# Designing a minibinder against peptide-methionine (R)-S-oxide reductase

The target is peptide-methionine (R)-S-oxide reductase from Panarthropoda, or possibly one domain of it.

Target sequence: MKVADMSRSKSSTTSQKSSSSGTGHQPPQDLTMEKKEELIAKLTPLQYHVTQEAGTERPFTGKYNKFYEKGTYICVVCSQELFSSETKYDSGCGWPAFNDVLDKGKVTLHTDPSIPGGNILLLITQPGRVRTEVRCAKCAAHMGHVFEDGPPPTRKRYCINSASIEFMPAGSERKDGSS

Starting binder sequence: DEERRRRKERVLEEIEAIAREELGEALAEELVRMLREFVEEGAFDDDRELRRFLASPEAELVFWYFAEEERVSPAELRRIERLARRLRRRLAAQ

Predicted complex (target, then binder):
């Protein structure tokens, strides 16, 4: 007796009490294509190139490459919290490195068969060269790649473009609602 | 300062000869130019830090970045990776 509930489009005109007045300072808001376009329009050319075109910023130039202040890193596009400064470490690779994400649901992982020279056949002959792309789970912004050569305990190295993130200092938390 | 810059430049000159051997003149010049730009932009405090980076496995990622920017062939990519391992062995012995 439960089949009909699954297919409800919710287009029924049941009187929707607008409980909207109860949504604190952060009303529920889906990331619509229109909202995403507004956020993308605010990006610098480098931020756009990295997040929207899956580009890689030049090594050693990112503002967070040699940066170790306490705080949280958020997606530069949609502001989702992604990494803690406590997982940031000096990998020496020329890009910011984290050994963990705040929560596994914050990112999505994608096979990246791209290889210098554009030859997909290397995927067949050298499967160990295939990289794993990291994207923001909320807005799909490209952030970088994750590797398995990181430090214990995770042994992960999230190699992240500075242009894909923004730093929030500890103690500067945004209000998530009125107290 | 000036002496530190000269010591870093001598490291680049040392690796340039090896890079020319592995990659040929044109590609080696581009690689060394990129590394020299990093040095000039302050990526390395001194020549020891530059040697440590070049001797590290992490340098291979920077060389992959270079290979992508230069749109190298698969054969050239293998030579770049061989160069990275050769530099690691050479500079680790020092």
């Amino acid at each position: 007796m439960k089949v009909a509930d699954m297919s409800r489009s919710k287009s029924s005109t049941t009187s929707q009490k607008s409980s909207s007045s109860g949504t604190g300072h952060q009303p529920p808001q889906d990331l619509t294509m229109e909202k995403k376009e507004e956020l993308i329009a605010k990006l610098t050319p480098l931020q756009y190139h990295v997040t929207q075109e899956a580009g890689t910023e030049r090594p050693f130039t990112g503002k967070y490459n040699k940066f170790y202040e306490k705080g949280t890193y958020i997606c530069v596009v949609c502001s989702q919290e992604l990494f803690s400064s406590e997982t940031k470490y000096d990998s020496g690779c020329g890009w910011p490195a984290f050994n963990d994400v705040l929560d596994k649901g914050k990112v999505t992982l994608h096979t990246d068969p791209s290889i210098p020279g554009g030859n997909i056949l290397l995927l067949i002959t050298q499967p160990g060269r295939v990289r794993t792309e990291v994207r923001c789970a909320k807005c799909a912004a490209h952030m970088g790649h994750v590797f398995e050569d990181g430090p214990p305990p995770t042994r992960k190295r999230y190699c992240i473009n500075s242009a894909s993130i923004e730093f929030m200092p500890a103690g500067s938390e945004r209000k998530d609602g009125s107290s | 300062d000036e002496e530190r810059r000269r010591r870093k430049e001598r490291v680049l000159e040392e690796i340039e000869a090896i890079a020319r051997e592995e990659l040929g003149e044109a590609l080696a010049e581009e690689l060394v130019r990129m590394l020299r730009e990093f040095v000039e932009e302050g990526a390395f405090d001194d020549d020891r830090e530059l040697r440590r980076f070049l001797a590290s496995p992490e340098a291979e990622l920077v060389f992959w970045y270079f290979a992508e920017e230069e749109r190298v062939s698969p054969a050239e990519l293998r030579r770049i990776e061989r160069l990275a391992r050769r530099l690691r062995r050479r500079l680790a012995a020092q």

All structures and binding outcomes here are computed predictions, and none has been tested by experiment.

1. The first design makes two swaps in the starting binder, Glu41Tyr and Tyr65Met. Glu41, in helix 2, forms a salt bridge with target Arg58, while Tyr65, in helix 4, rests against target Thr56, Arg58, Pro59 and Trp95. The result is expected to be a much weaker binder, so the starting sequence remains the parent. No reliable binding pose emerges. Losing either the charge pair or the broad aromatic contact could be responsible.

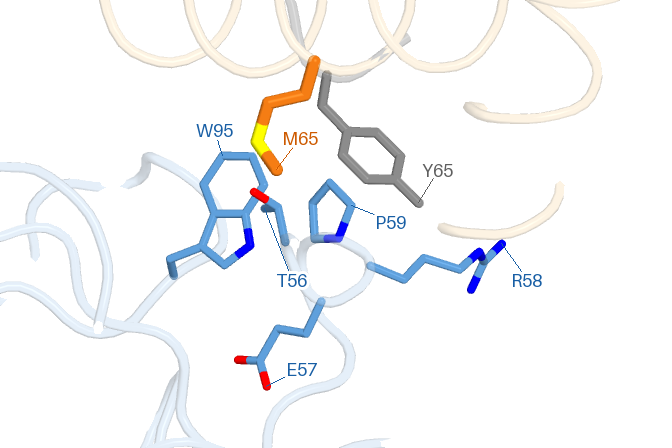
Tyr65Met, overlaid on the parent's pose near target Thr56, Arg58, Pro59 and Trp95, with the old side chain gray, the new one orange and target residues blue. These views use one predicted model apiece and draw its polar contacts as dashes; the description keeps to bonds found in a majority of the models.

2. Phe44Ile alters a binder loop residue that lies against target Phe60. A much weaker binder is expected, and the swap is dropped. The design cannot be placed on the target with confidence. Isoleucine is also hydrophobic, but its shorter, branched shape probably cannot replace the contact between two rings.

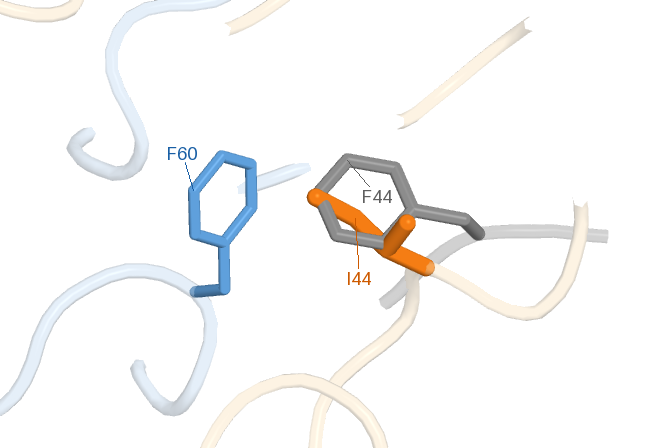
Phe44Ile beside target Phe60.

3. Glu68Asp and Glu81Gln come together. Binder Glu68, in helix 4, only grazes target Pro116, and Glu81, in helix 5, pairs with target Arg129. This design is expected to bind far more weakly, and the parent stays. Its pose is uncertain. Removing the charge opposite Arg129 is a plausible cause, though the shortening at position 68 may also contribute.

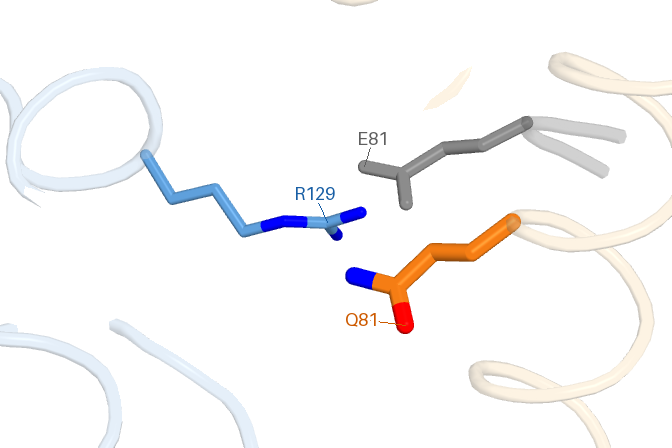
Glu81Gln beside target Arg129.

4. Phe53Met replaces a ring in binder helix 3 that touches target Phe60. The design is expected to be a stronger binder and becomes the parent. Met53 keeps the Phe60 contact. Elsewhere, binder Asp45 and Arg52 gain salt bridges to target Lys66 and Asp90, and binder Glu58 meets target Arg157. Binder Tyr65 leaves target Thr56, and binder Arg85 no longer crowds the like charge of target Arg129. A flexible hydrophobic chain may let the surfaces settle together more comfortably.

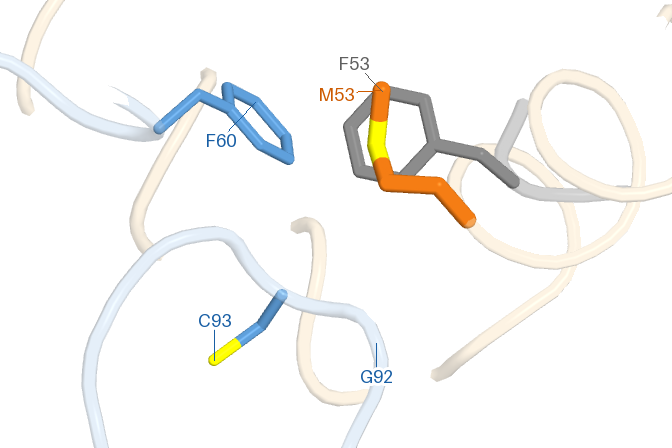
Phe53Met with target Phe60, Gly92 and Cys93.

5. Phe38Met makes the same substitution in binder helix 2, where the ring covers target Arg58, Pro59 and Phe60. Here the expectation is a much weaker binder, and Phe38 is retained. Met38 reaches the same residues, but the pose shifts. Despite some new packing along helix 4, the binder loses its Arg52 bridge to target Asp90 and its Glu58 contact with target Arg157. The rigid ring may be what holds the binder in register.

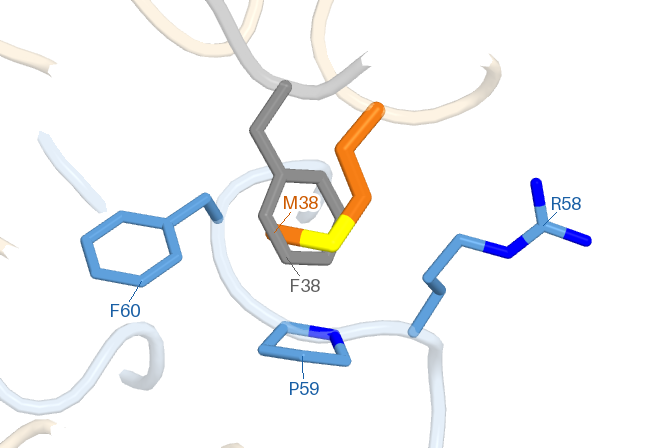
Phe38Met against target Arg58, Pro59 and Phe60.

6. Glu49Pro changes a residue in binder helix 3 that forms a salt bridge with target Lys66 in the parent. The design is expected to be a far weaker binder and is set aside. It has no dependable pose. Proline removes the charge and lacks a backbone NH, so it may disturb the helix as well as the ion pair.

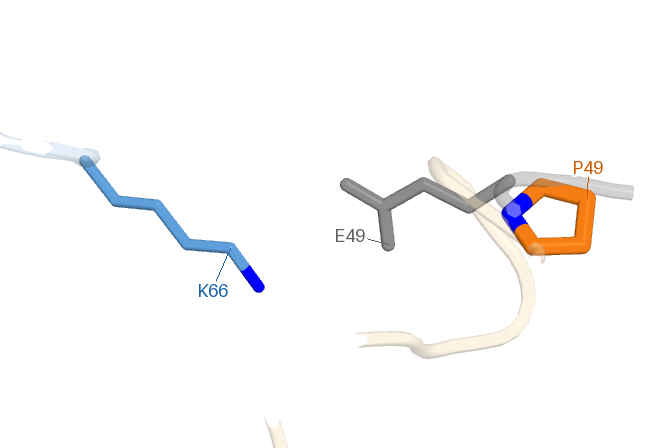
Glu49Pro beside target Lys66.

7. This design combines Leu61Glu and Arg78Asp. Binder Leu61, in helix 4, sits against target Trp95, Phe147 and Cys159, while Arg78, in helix 5, has no lasting target contact. A stronger binder is expected, and both swaps pass into the new parent. Glu61 still touches Trp95 and Phe147 and adds a salt bridge to target Arg131, while Asp78 pairs with target Arg129. Binder Val72 regains a backbone hydrogen bond to target Gly117, though the bridge from binder Asp45 to target Lys66 goes. Both acids appear to suit this arginine-rich surface, but their contributions cannot be separated.

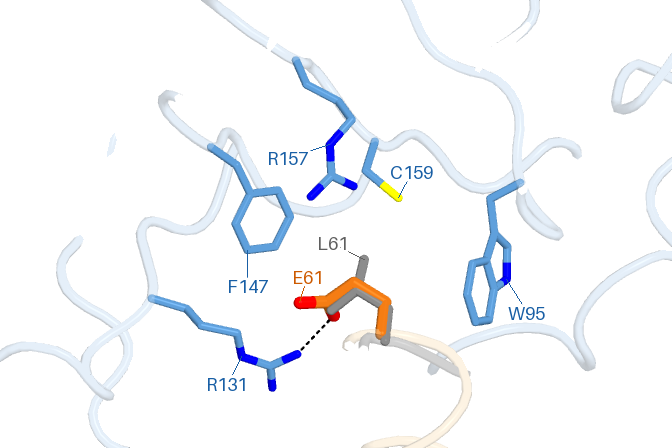
Leu61Glu among target Trp95, Arg131, Phe147, Arg157 and Cys159.

8. Met53Arg returns to binder helix 3, where the methionine now contacts target Phe60 and Gly92. Binding is expected to be much weaker, so Met53 stays. No convincing pose is found. Since phenylalanine and methionine both fit here, the likely difficulty is burying a charge in a hydrophobic contact.

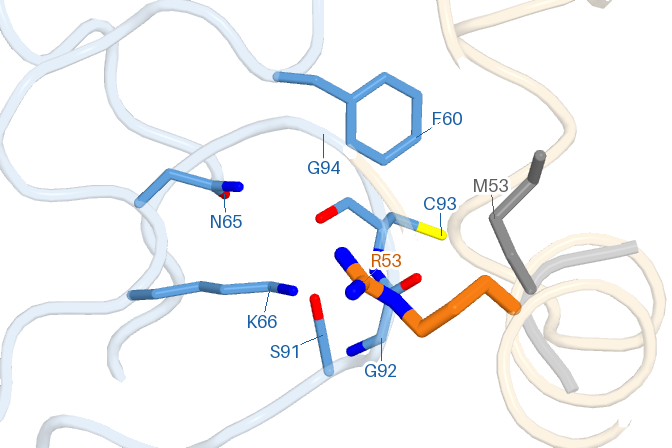
Met53Arg, overlaid on the parent's pose near target Phe60, Lys66, Gly92 and Cys93.

9. Glu41Asn is paired with Ser73Phe. Binder Glu41 bridges to target Arg58, and Ser73, in a binder loop, brushes target Gly117. The design is expected to be a weaker binder, and neither swap is kept. Neither new side chain holds a steady contact, although binder Val72 now touches target Pro116. The lost salt bridge is a likely cost, consistent with design 1, but neither design changes Glu41 alone.

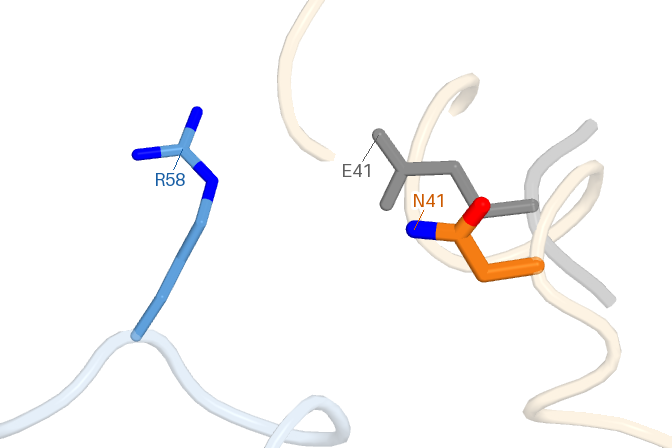
Glu41Asn near target Arg58.

10. Ala59Phe enlarges a residue in binder helix 4 that makes no regular contact with the target. The parent is kept, because this design is expected to be a much weaker binder. Its placement on the target is unreliable. The contacts offer no explanation, though the ring may lack room at the interface or within the binder itself.

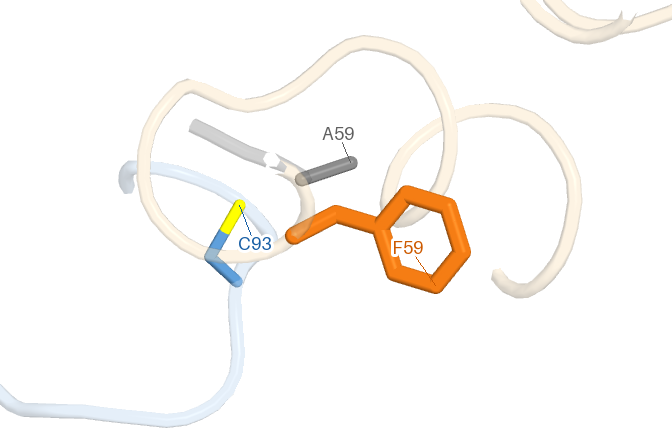
Ala59Phe, overlaid on the parent's pose near target Cys93.

11. Glu58Gln and Glu68Arg both fall in binder helix 4. Glu58 touches target Ser91, Cys93 and Arg157 and lies near the like charge of target Asp149, while Glu68 rests on target Pro116. Together the swaps are expected to give a stronger binder, which becomes the parent. Gln58 hydrogen-bonds to Asp149 and packs against it and Arg157. Arg68 keeps the Pro116 contact, though it lies near positively charged target Arg131. Exchanging acid–acid repulsion for a hydrogen bond could explain the gain, but neither swap is tested alone.

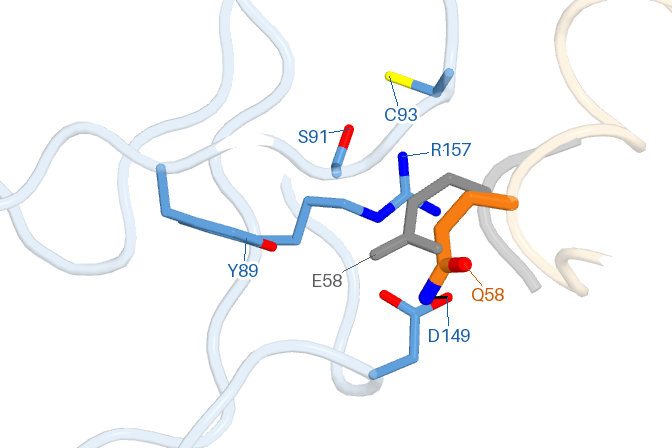
Glu58Gln with target Ser91, Cys93, Asp149 and Arg157.

12. Leu77Glu alters a side chain in binder helix 5 that leans on target Pro116. A weaker binder is expected, and the leucine stays. Glu77 still touches Pro116, but binder Ala67 loses that contact and binder Trp64 parts from target Arg129 and Arg131. Binder Tyr65 and Glu81 gain packing on target Thr56 and Arg129, apparently without compensating. Leucine probably supports a hydrophobic cluster that a charged group loosens.

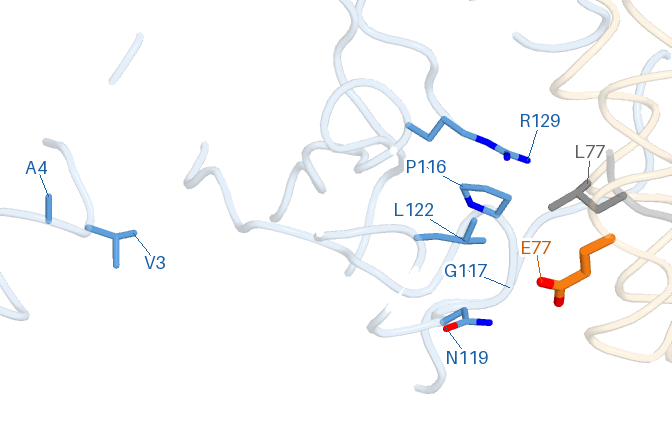
Leu77Glu near target Pro116, Gly117 and Arg129.

13. Glu37Leu and Val62Ala are made together. Binder Glu37, in helix 2, pairs with target Arg58, and Val62, in helix 4, nestles against target Pro59, Phe60 and Trp95. The design is expected to bind much more weakly and is discarded. No trustworthy pose results. One swap removes a salt bridge and the other may leave a cavity, so either could account for the decline.

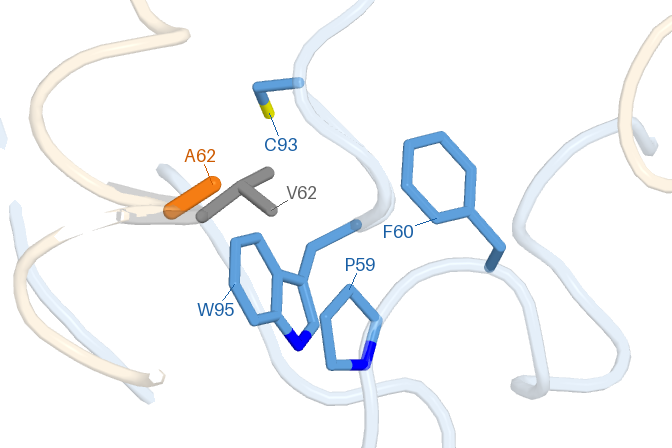
Val62Ala, overlaid on the parent's pose near target Pro59, Phe60 and Trp95.

14. Glu60Arg reverses the charge of a residue in binder helix 4 that has no persistent target contact. This design is expected to be a stronger binder and takes over as the parent. Arg60 hydrogen-bonds to the backbone of target Gly128. Binder Arg68 also gains a hydrogen bond to target Ser114, and binder Leu77 reaches target Arg129. These additions seem to outweigh Arg60's closeness to Arg129, perhaps because binder Asp78 and Glu81 offset that charge.

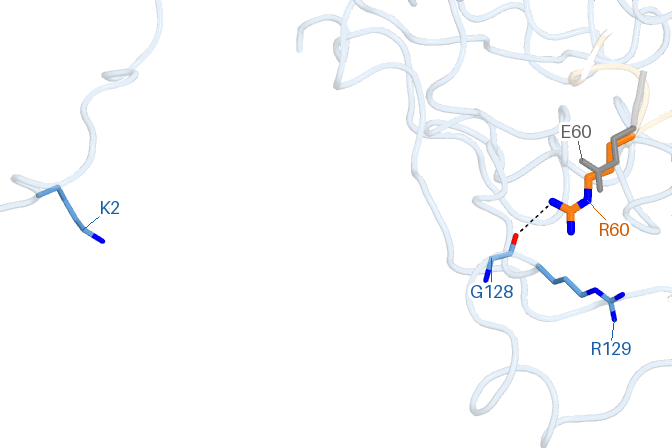
Glu60Arg beside target Gly128 and Arg129.

15. Glu37Lys reverses the charge in binder helix 2 at a salt bridge with target Arg58. The expected result is a much weaker binder, and the parent stands. Lys37 now faces Arg58 with a like charge. Farther away, binder Arg68 loses target Ser114 and Pro116, and binder Pro74 moves from target Gly117 to Asn119. Turning attraction into repulsion probably unsettles the wider interface.

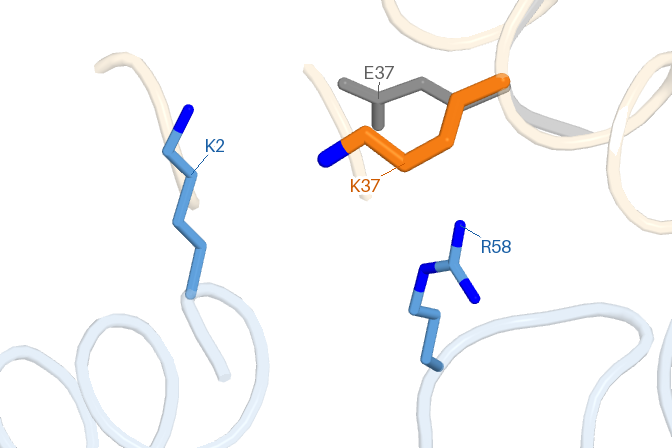
Glu37Lys, with the parent overlaid on the new pose, near target Lys2 and Arg58.

The best design overall is design 14, which carries Phe53Met, Glu58Gln, Glu60Arg, Leu61Glu, Glu68Arg and Arg78Asp. It has a confidently predicted interface and is expected to be a much stronger binder than the starting sequence.

Final binder sequence: DEERRRRKERVLEEIEAIAREELGEALAEELVRMLREFVEEGAFDDDRELRRMLASPQAREVFWYFAREERVSPAELDRIERLARRLRRRLAAQ

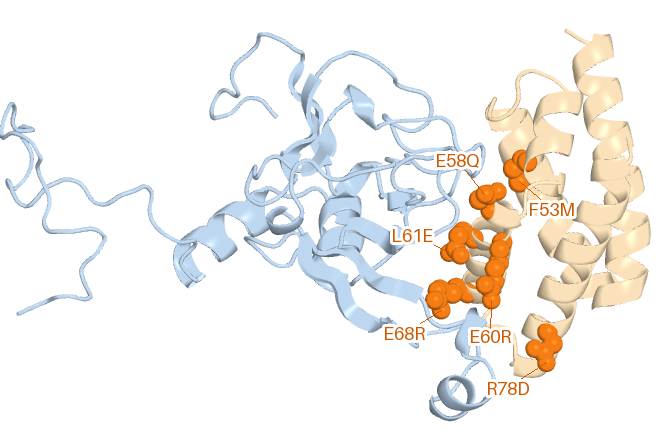
The final complex, with the target pale blue, the binder pale orange and side chains that differ from the start as orange spheres.

The predictions favor a binder that covers this target's hydrophobic patches and answers the charges around them. Target Pro59, Phe60 and Trp95 are covered by binder Phe38, Phe44, Met53, Val62 and Tyr65, with rings preferred at 38 and 44 and a flexible hydrophobic chain at 53. Around target Ile115 and Pro116, the binder uses Trp64, Ala67 and Leu77, with leucine preferred to an acid at 77.

Acids are favored at binder positions 37 and 41 for target Arg58, 49 for Lys66, 61 for Arg131, and 78 and 81 for Arg129, although several were changed only in pairs. Neutral glutamine at binder position 58 appears to suit target Asp149, and arginines at 60 and 68 can hydrogen-bond to target Gly128 and Ser114. The predictions argue against a positive charge at binder positions 37 and 53, proline at 49, a bulky ring at 59, and replacing Phe38 with methionine or Phe44 with isoleucine.